# Tuning a nanobody against ribosomal protein bL17

The target was bL17, a protein of the large ribosomal subunit, from Gemmatimonas aurantiaca. The binding site spanned a helical surface, the neighbouring strands and the loop at the end of the chain.

Target sequence: MRHRKANRQLRRTSEQRLALLRNLATSLIEQGAIETTEAKAKELRPFVEKLITKARTGTLHARRLAGKHVHKREAADKLFQELGPAFATRPGGYTRILKTGHRKGDGAEMARIELILS

The binder was a nanobody (VHH) of 123 residues, with the binding loops CDR1, CDR2 and CDR3 supported by a framework.

Starting sequence: EVQLLESGGGEVQPGGSLRLSCAASGFTYDIDVMSWYRQAPGKQREWVSTISDEGVTVYAESVKGRFTISRDNAKNTLYLQMSSLRAEDTAVYYCAKLVQRRVVGGLRLPKYWGQGTLVTVKP

In silico complex, binder last:
């Protein structure tokens, strides 16, 4: 049986991970590309592509669902007013991950994740 | 560099119509998205409508059914057909273009703006 303290720790880590993904997704929407670790880029890809899928539909319901994750008004506006229409005819493949080398200190593999409009 | 020039603004009576144009120039190698925004005196600039390069359109609720966005990719021109104009439509209308552009250090999505054209709907 798992210890209750360990279960509480896993929930806190999950909440911290979600907050990170929300921030990274907002930055990606605002800038069009961001650099982070390869591991974080791989986690971000499905998260942000689900947001883009909601923006393609463009409904008020989809806007409300995406708003749980995209808190900045300007980012949500860009997502729904500009990016959604730009991706509307694509079934997927909204992002690209490019390896960019290793970080000195810890040797972490780094990557750039980019929005692909074409 | 992308340059945008709006035209077609003017004075109209309520219920009237106007067609705005935005001539775009400059090369982009990637997909673009074009939009209309407007700014009334003393207010923040607000989004009106967007069209993708493949012709997908979205509209602000305040203009649905009255405004039609379109583009002619061969002429590199964006249009806004405005009908059933109301006093609250009085604003400077801006064309905007979001382009995908490769620069040193990766991909960027810069946004370019026109100078604006004034639409006045008389009370």
């Amino acid at each position: 049986m798992r210890h209750r303290k360990a279960n509480r720790q896993l929930r806190r880590t999950s909440e911290q991970r979600l907050a990170l993904l929300r921030n990274l997704a907002t930055s990606l929407i605002e800038q069009g590309a961001i650099e982070t670790t390869e591991a974080k880029a791989k986690e971000l890809r499905p998260f942000v592509e689900k947001l883009i899928t909601k923006a393609r539909t463009g409904t008020l319901h989809a806007r409300r669902l995406a708003g749980k994750h995209v808190h900045k008004r300007e980012a949500a506006d860009k997502l729904f007013q500009e990016l959604g229409p730009a991706f509307a005819t694509r079934p997927g493949g909204y992002t690209r991950i490019l390896k960019t080398g290793h970080r000195k200190g810890d040797g972490a593999e780094m990557a750039r994740i980019e929005l692909i409009l074409s | 560099e992308v340059q945008l020039l709006e035209s077609g603004g003017g004075e109209v009576q309520p219920g009237g119509s106007l067609r705005l144009s935005c001539a775009a120039s400059g090369f982009t190698y990637d997909i673009d998205v074009m939009s209309w925004y407007r700014q009334a005196p003393g207010k923040q600039r607000e989004w009106v409508s967007t069209i993708s390069d493949e012709g997908v359109t979205v509209y602000a609720e305040s203009v649905k059914g009255r405004f039609t966005i379109s583009r002619d990719n061969a002429k590199n021109t964006l249009y806004l057909q405005m009908s059933s104009l109301r006093a609250e439509d009085t604003a400077v209308y801006y064309c905007a273009k979001l382009v995908q552009r490769r620069v040193v250090g990766g991909l960027r999505l810069p946004k370019y703006w026109g100078q604006g054209t004034l639409v006045t709907v008389k009370p």

All structures and binding outcomes described here were predicted by computation rather than measured. Each variant was made from the running best and ranked against it. Numbering is sequential along each chain and follows no antibody scheme. Residues belong to the binder unless marked as the target's.

## 1. Ser52Asp and Leu98Trp

After Ser52Asp and Leu98Trp, the binder was predicted to bind far more loosely. Ser52 in CDR2 had only grazed target Pro85 and Ala86, while Leu98 in CDR3 had rested against target Lys78 and Glu82. The variant could not be placed reliably on the target. Either the new charge or the bulky indole ring may have been responsible, and the starting design remained the running best.

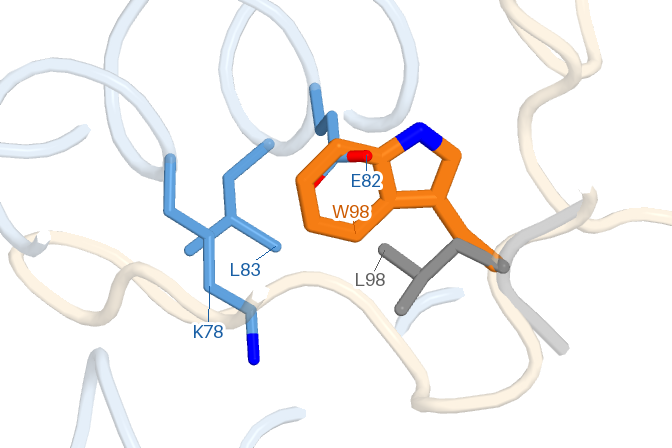
Leu98Trp overlaid on the earlier pose, with the old side chain gray, the new one orange, and target Lys78, Glu82 and Leu83 blue. Only one of the repeated predictions is pictured each time, with dashes for its possible hydrogen bonds; the text follows the consensus of the predictions, so the two can differ.

## 2. Val58His

Introducing Val58His gave a steep decline in predicted binding. Val58 in CDR2 had lain against target Pro85, and with histidine no dependable binding arrangement emerged. A small hydrocarbon side chain probably suited the nonpolar proline ring better than a larger, polar imidazole did. Valine was retained.

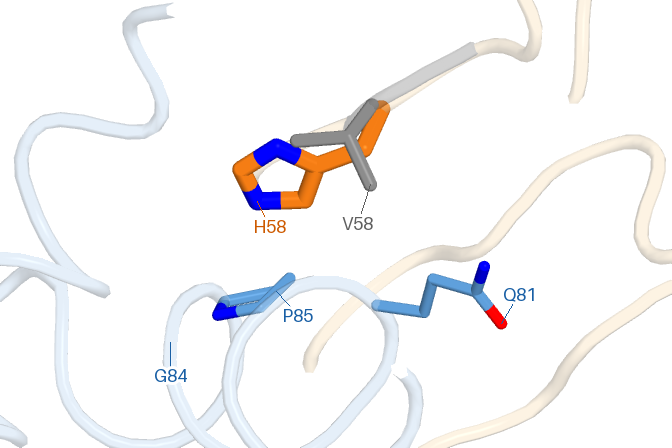
Val58His superimposed on the earlier pose, beside target Gln81, Gly84 and Pro85.

## 3. Arg102Phe and Leu109Arg

Following Arg102Phe and Leu109Arg, both in CDR3, the binder was modelled as binding much more weakly. Arg102 had formed a salt bridge with target Glu114, although it also lay near the positive charge of target Arg96. Leu109 had nestled against target Gly32 and Leu117.

The variant had no trustworthy placement. It removed a charge pair and put a charge at a nonpolar contact, and either change could have hurt. Neither mutation was kept.

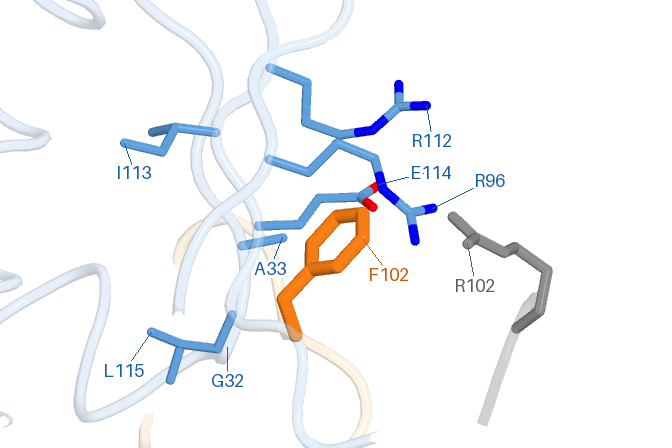
Arg102Phe overlaid on the earlier pose, near target Arg96, Arg112 and Glu114.

## 4. Ile31Val

The short version for Ile31Val: better predicted binding. Isoleucine at this CDR1 position had touched target Leu117 and Ser118, and valine touched the same residues. The contacts therefore did not explain the gain, although the smaller side chain may have fitted more comfortably. This variant became the running best.

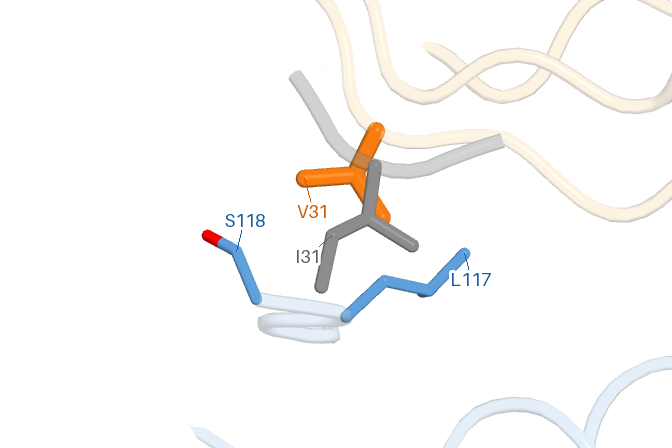
Ile31Val beside target Leu117 and Ser118.

## 5. Gln100Asn

The Gln100Asn variant was expected to bind more weakly than the running best. Gln100 in CDR3 had lain against target Ile116 and Leu117 and hydrogen-bonded to the latter's backbone. Asparagine still touched target Leu117 but lost the other interactions. Its amide sits one carbon closer to the main chain and apparently fell short in this setting, so glutamine stayed.

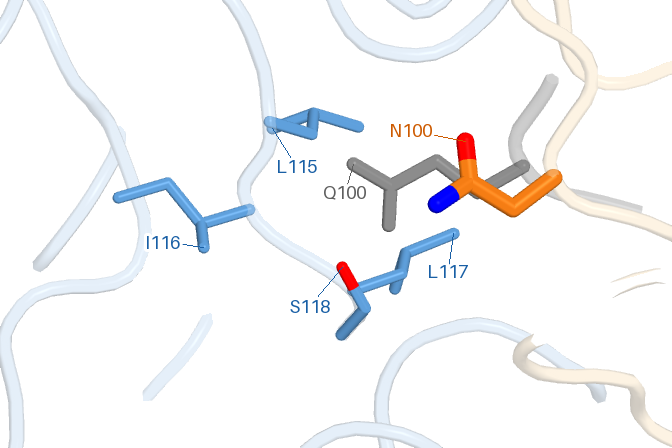
Gln100Asn alongside target Leu115, Ile116, Leu117 and Ser118.

## 6. Arg102Asp and Arg108Gln

After Arg102Asp and Arg108Gln, computed binding was far looser. In the running best, Arg102 sat near the like-charged target Arg96, and Arg108 merely brushed target Gln31. These sparse CDR3 contacts did not explain so large a loss, and the variant yielded no reliable complex to inspect. The pair was dropped.

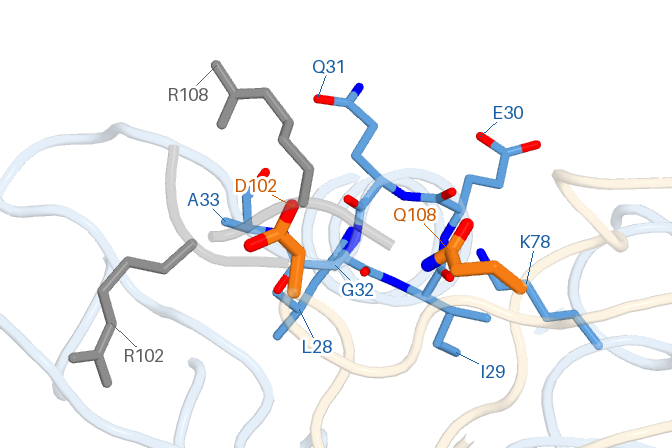
Arg102Asp and Arg108Gln superimposed on the earlier pose, with target Gln31, Gly32 and Ala33 among the residues shown.

## 7. Val104Ile and Pro110Ser

Introducing Val104Ile and Pro110Ser brought an improvement in predicted binding. Neither CDR3 position made lasting contact with the target, before or after. Between them, however, Leu107 gained contact with target Arg96 and a backbone hydrogen bond to target Arg112.

The effect was plausibly indirect, through the shape of the loop. Replacing proline frees the backbone and isoleucine adds bulk, but neither mutation could be credited alone. Both entered the running best.

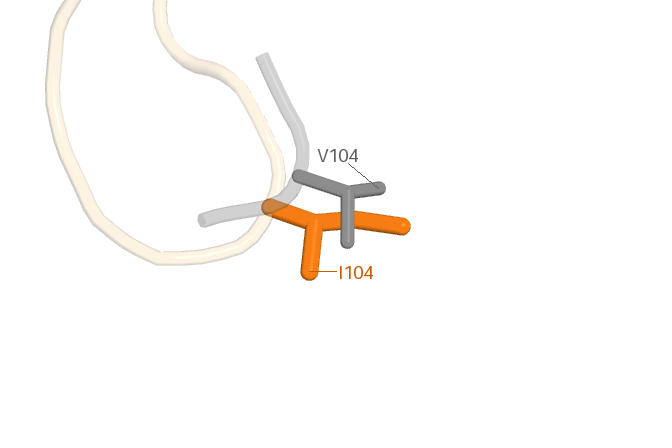
Val104Ile, with no target residue near enough to be shown.

## 8. Leu107His and Leu109Lys

Following Leu107His and Leu109Lys, the binder was predicted to hold the target much more weakly. His107 hydrogen-bonded to target Glu114 and touched target Ile116, but lacked leucine's contact with target Arg96 and its backbone bond to target Arg112. Leu109 had sat against target Leu115 and Leu117, whereas lysine only skimmed them and target Gly32. Poorer nonpolar packing was a plausible cause, and both leucines stayed.

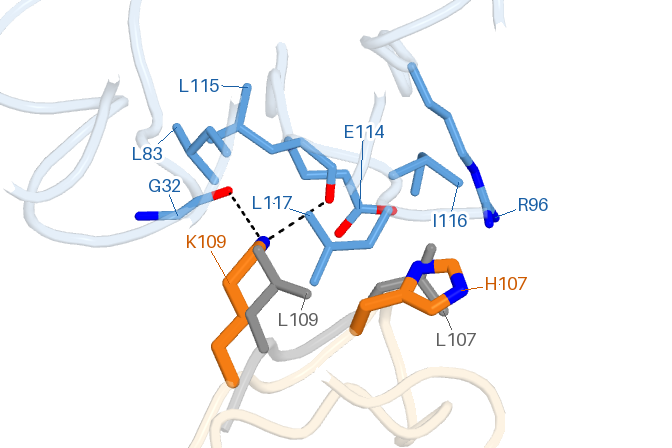
Leu107His and Leu109Lys among target Arg96, Glu114, Leu115, Ile116 and Leu117.

## 9. Leu109Lys

In brief, Leu109Lys alone gave much worse predicted binding. Once the leucine facing target Leu115 and Leu117 was replaced, no convincing complex emerged. This mutation was thus sufficient for a large loss, probably because a charged amine gains little from leaving water for a hydrophobic patch. Whether His107 had also been harmful remained open. The running best was unchanged.

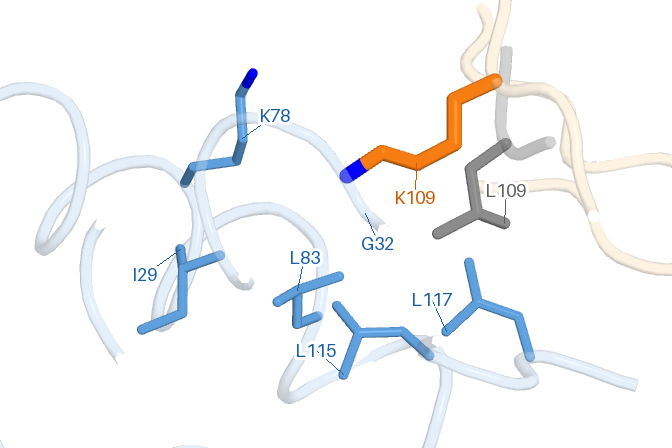
Leu109Lys near target Gly32, Leu115 and Leu117.

## 10. Leu98Thr

The Leu98Thr variant was expected to bind about as tightly as the running best. Leucine had by now come to lean on target Leu117, while threonine instead hydrogen-bonded to target Glu82. The polar interaction may have compensated for the lost packing. The mutation was not carried forward.

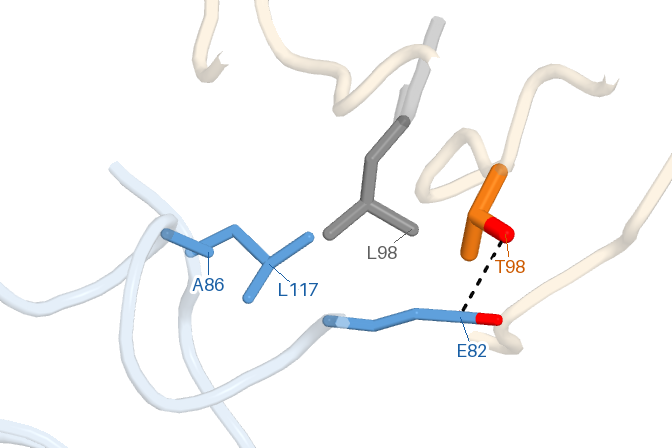
Leu98Thr with target Glu82, Ala86 and Leu117.

## 11. Arg102Asp

After Arg102Asp, the binder was predicted to bind much as before. Neither residue engaged the target steadily, although elsewhere Glu54 gained contact with target Thr89. This tolerance cast suspicion on Arg108Gln in variant 6, but CDR3 had changed in the meantime, so the comparison was inconclusive. Arg102 was retained.

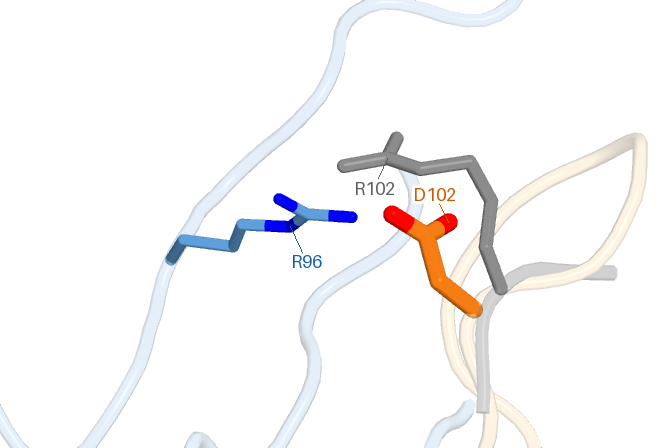
Arg102Asp and target Arg96.

## 12. Asp53Glu

Introducing Asp53Glu produced no appreciable shift in computed binding. Neither side chain at this CDR2 position had a persistent partner on the target. Lengthening it while preserving its charge presumably changed little, and aspartate stayed.

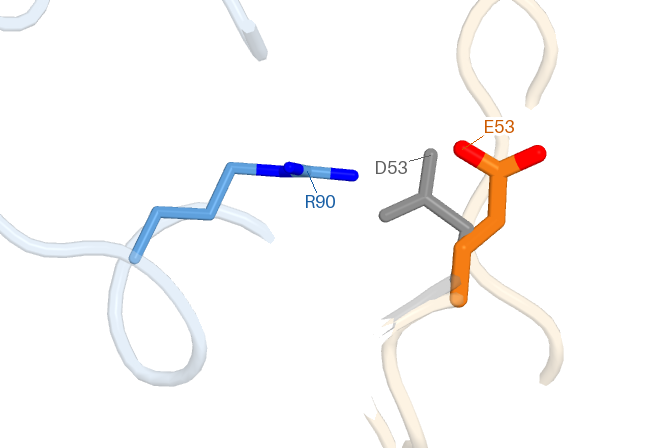
Asp53Glu and target Arg90.

## 13. Val31Leu

Following Val31Leu, the binder was modelled as binding more weakly. Valine had met target Leu117 and Ser118, whereas leucine met target Ala86. Elsewhere, Leu109 gained contact with target Gln31 and Leu107 lost contact with target Arg96. Since leucine and isoleucine had both ranked below valine, the position appeared to prefer a compact side chain. Valine was kept.

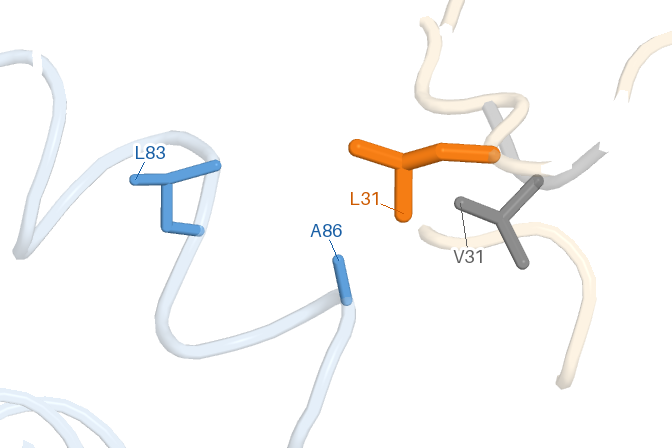
Val31Leu near target Leu83 and Ala86, with the old binder overlaid on the new pose.

## 14. Gln100Asn

The short version for Gln100Asn in the current background: better predicted binding. Like glutamine, asparagine hydrogen-bonded to the backbone of target Leu115 and Leu117 and touched target Ile116. The differences lay farther along CDR3. Arg108 gained hydrogen bonds to the backbone of target Gln31 and Ala33, Leu107 moved its packing from target Glu114 to target Ile116, and Gly105 lost a backbone bond to target Arg112.

The same mutation had been unfavorable in variant 5, before Val104Ile and Pro110Ser were present. That pair may have positioned the loop so that the shorter amide could reach its partners. This variant became the running best.

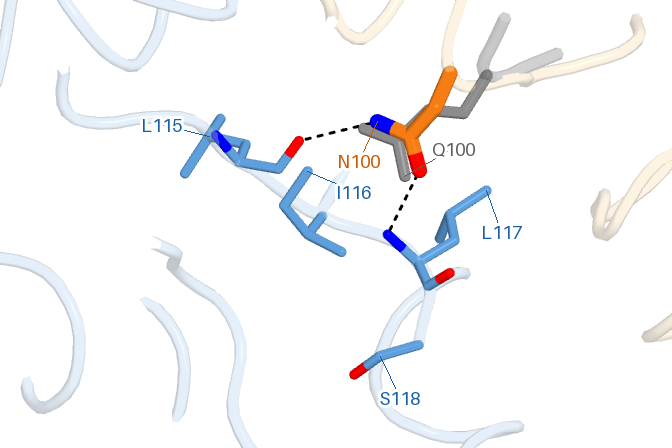
Gln100Asn beside the target segment from Leu115 to Ser118.

## 15. Asn100Thr and Leu107Trp

The variant with Asn100Thr and Leu107Trp was expected to bind far more weakly than the running best. Thr100 lost asparagine's hydrogen bonds and scarcely reached target Leu117. Trp107 kept the backbone bond to target Arg112 and lay against target Glu114, but lost the backbone bond to that glutamate and the packing against target Arg96 and Ile116.

The binder also shifted, gaining some hydrogen bonds and losing others, including that from framework Gln44 to target Arg73. The two mutations' effects could not be separated, and neither was kept.

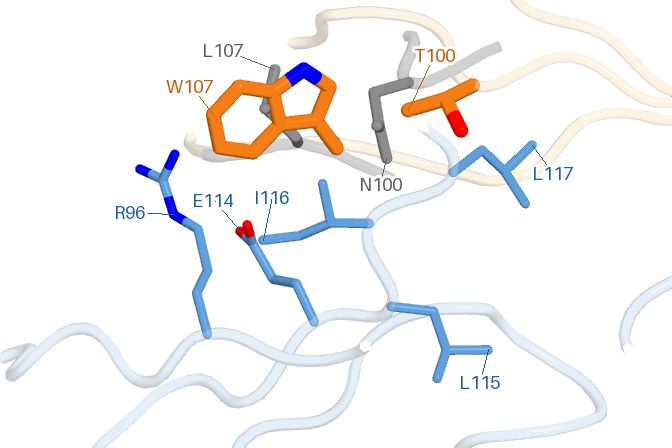
Asn100Thr and Leu107Trp with target Arg96 and the target segment from Glu114 to Leu117.

## 16. Ser52Met

After Ser52Met, predicted binding was far looser. Serine had made only glancing contact with target Thr89 and Arg90, while methionine pressed against target Ala88 and Thr89. Although Asn100 gained contact with target Leu117, Trp47 parted from target Gln81 and Val58 from target Pro85. The salt bridge that Asp53 made with target Arg90 in the running best also disappeared. The longer side chain seemed to gain contact at its neighbours' expense, and serine stayed.

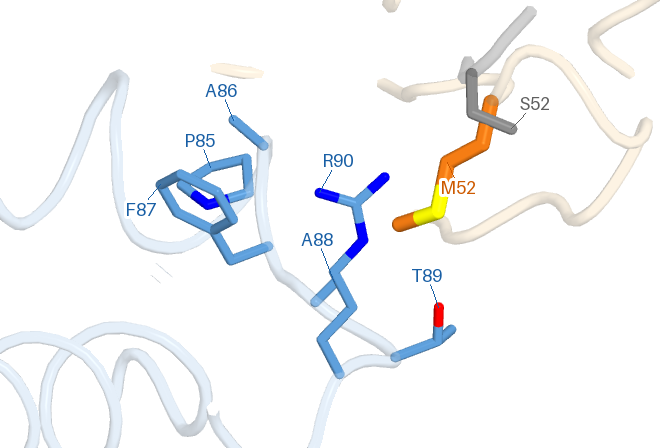
Ser52Met beside the target segment from Pro85 to Arg90.

## 17. Asn100Tyr

Introducing Asn100Tyr led to a sharp decline in modelled binding. Tyrosine lay against target Leu115 and Leu117 but no longer hydrogen-bonded to their backbone. The binder moved, with framework Tyr37 switching from target Gln81 to target Glu82 and Trp47 leaving target Pro85. Aromatic bulk appeared to be a poor substitute for a well-placed amide, and asparagine was retained.

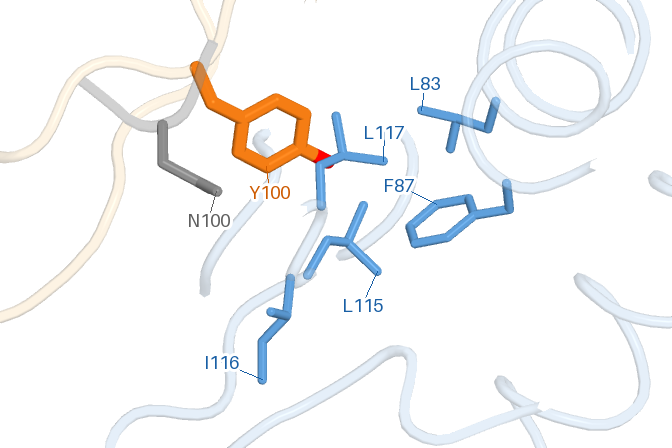
Asn100Tyr among target Leu83, Phe87, Leu115, Ile116 and Leu117.

## 18. Val31Asp

Following Val31Asp, the binder was predicted to bind about as strongly as before. Valine's contact with target Leu117 gave way to a salt bridge with target Arg90 and contact with target Ser118. Neighbouring Asp32 also gained a backbone hydrogen bond to target Arg90. Another compact residue thus seemed to serve equally well through different chemistry, but it did not displace the running best.

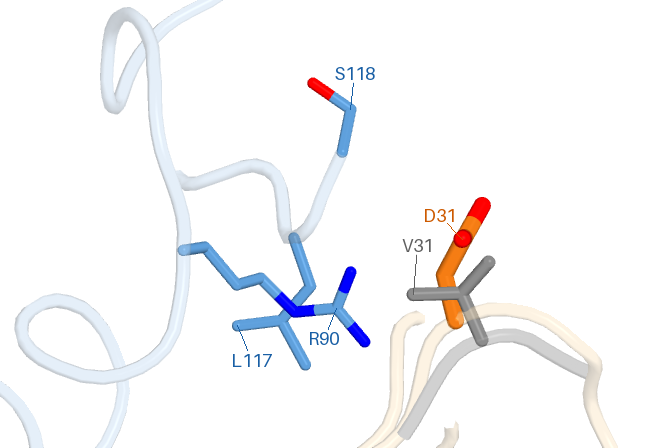
Val31Asp with target Arg90, Leu117 and Ser118.

## The final design

The best design overall was variant 14, which carried Ile31Val, Gln100Asn, Val104Ile and Pro110Ser. It ranked far above the start in predicted binding, and its interface was modelled with confidence.

Final sequence: EVQLLESGGGEVQPGGSLRLSCAASGFTYDVDVMSWYRQAPGKQREWVSTISDEGVTVYAESVKGRFTISRDNAKNTLYLQMSSLRAEDTAVYYCAKLVNRRVIGGLRLSKYWGQGTLVTVKP

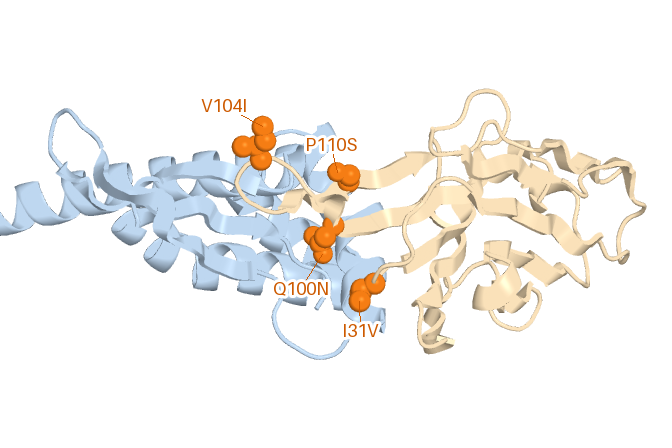
The whole final complex, with the target pale blue, the binder pale orange, and side chains that differ from the start as orange spheres.

## What the target wants from a binder

Near the end of the target chain, the predictions favored a CDR3 that combined backbone hydrogen bonds with nonpolar packing. Position 100 did best with an amide able to reach the backbone of target Leu115 and Leu117, and the choice between asparagine and glutamine depended on the surrounding loop. Leucine suited position 109, against those same target leucines. Leu107 and Arg108 added further contacts, though neither was varied alone. Ile104 and Ser110 helped as a pair without steadily touching the target.

Along the helical surface, the predictions favored small side chains, namely serine at 52 and valine at 58. Framework Tyr37, Gln44 and Trp47 also lined this side of the interface, together with salt bridges from Asp53 to target Arg90 and from Lys111 to target Glu82. Position 31 did best with a compact valine or aspartate, while positions 53, 98 and 102 tolerated the single mutations tried.

The predictions argued against a positive charge at 109, a large ring at 100, and bulkier residues at 31, 52 or 58. They also favored judging each mutation in its current background, since the same substitution ranked lower in one loop context and higher in another.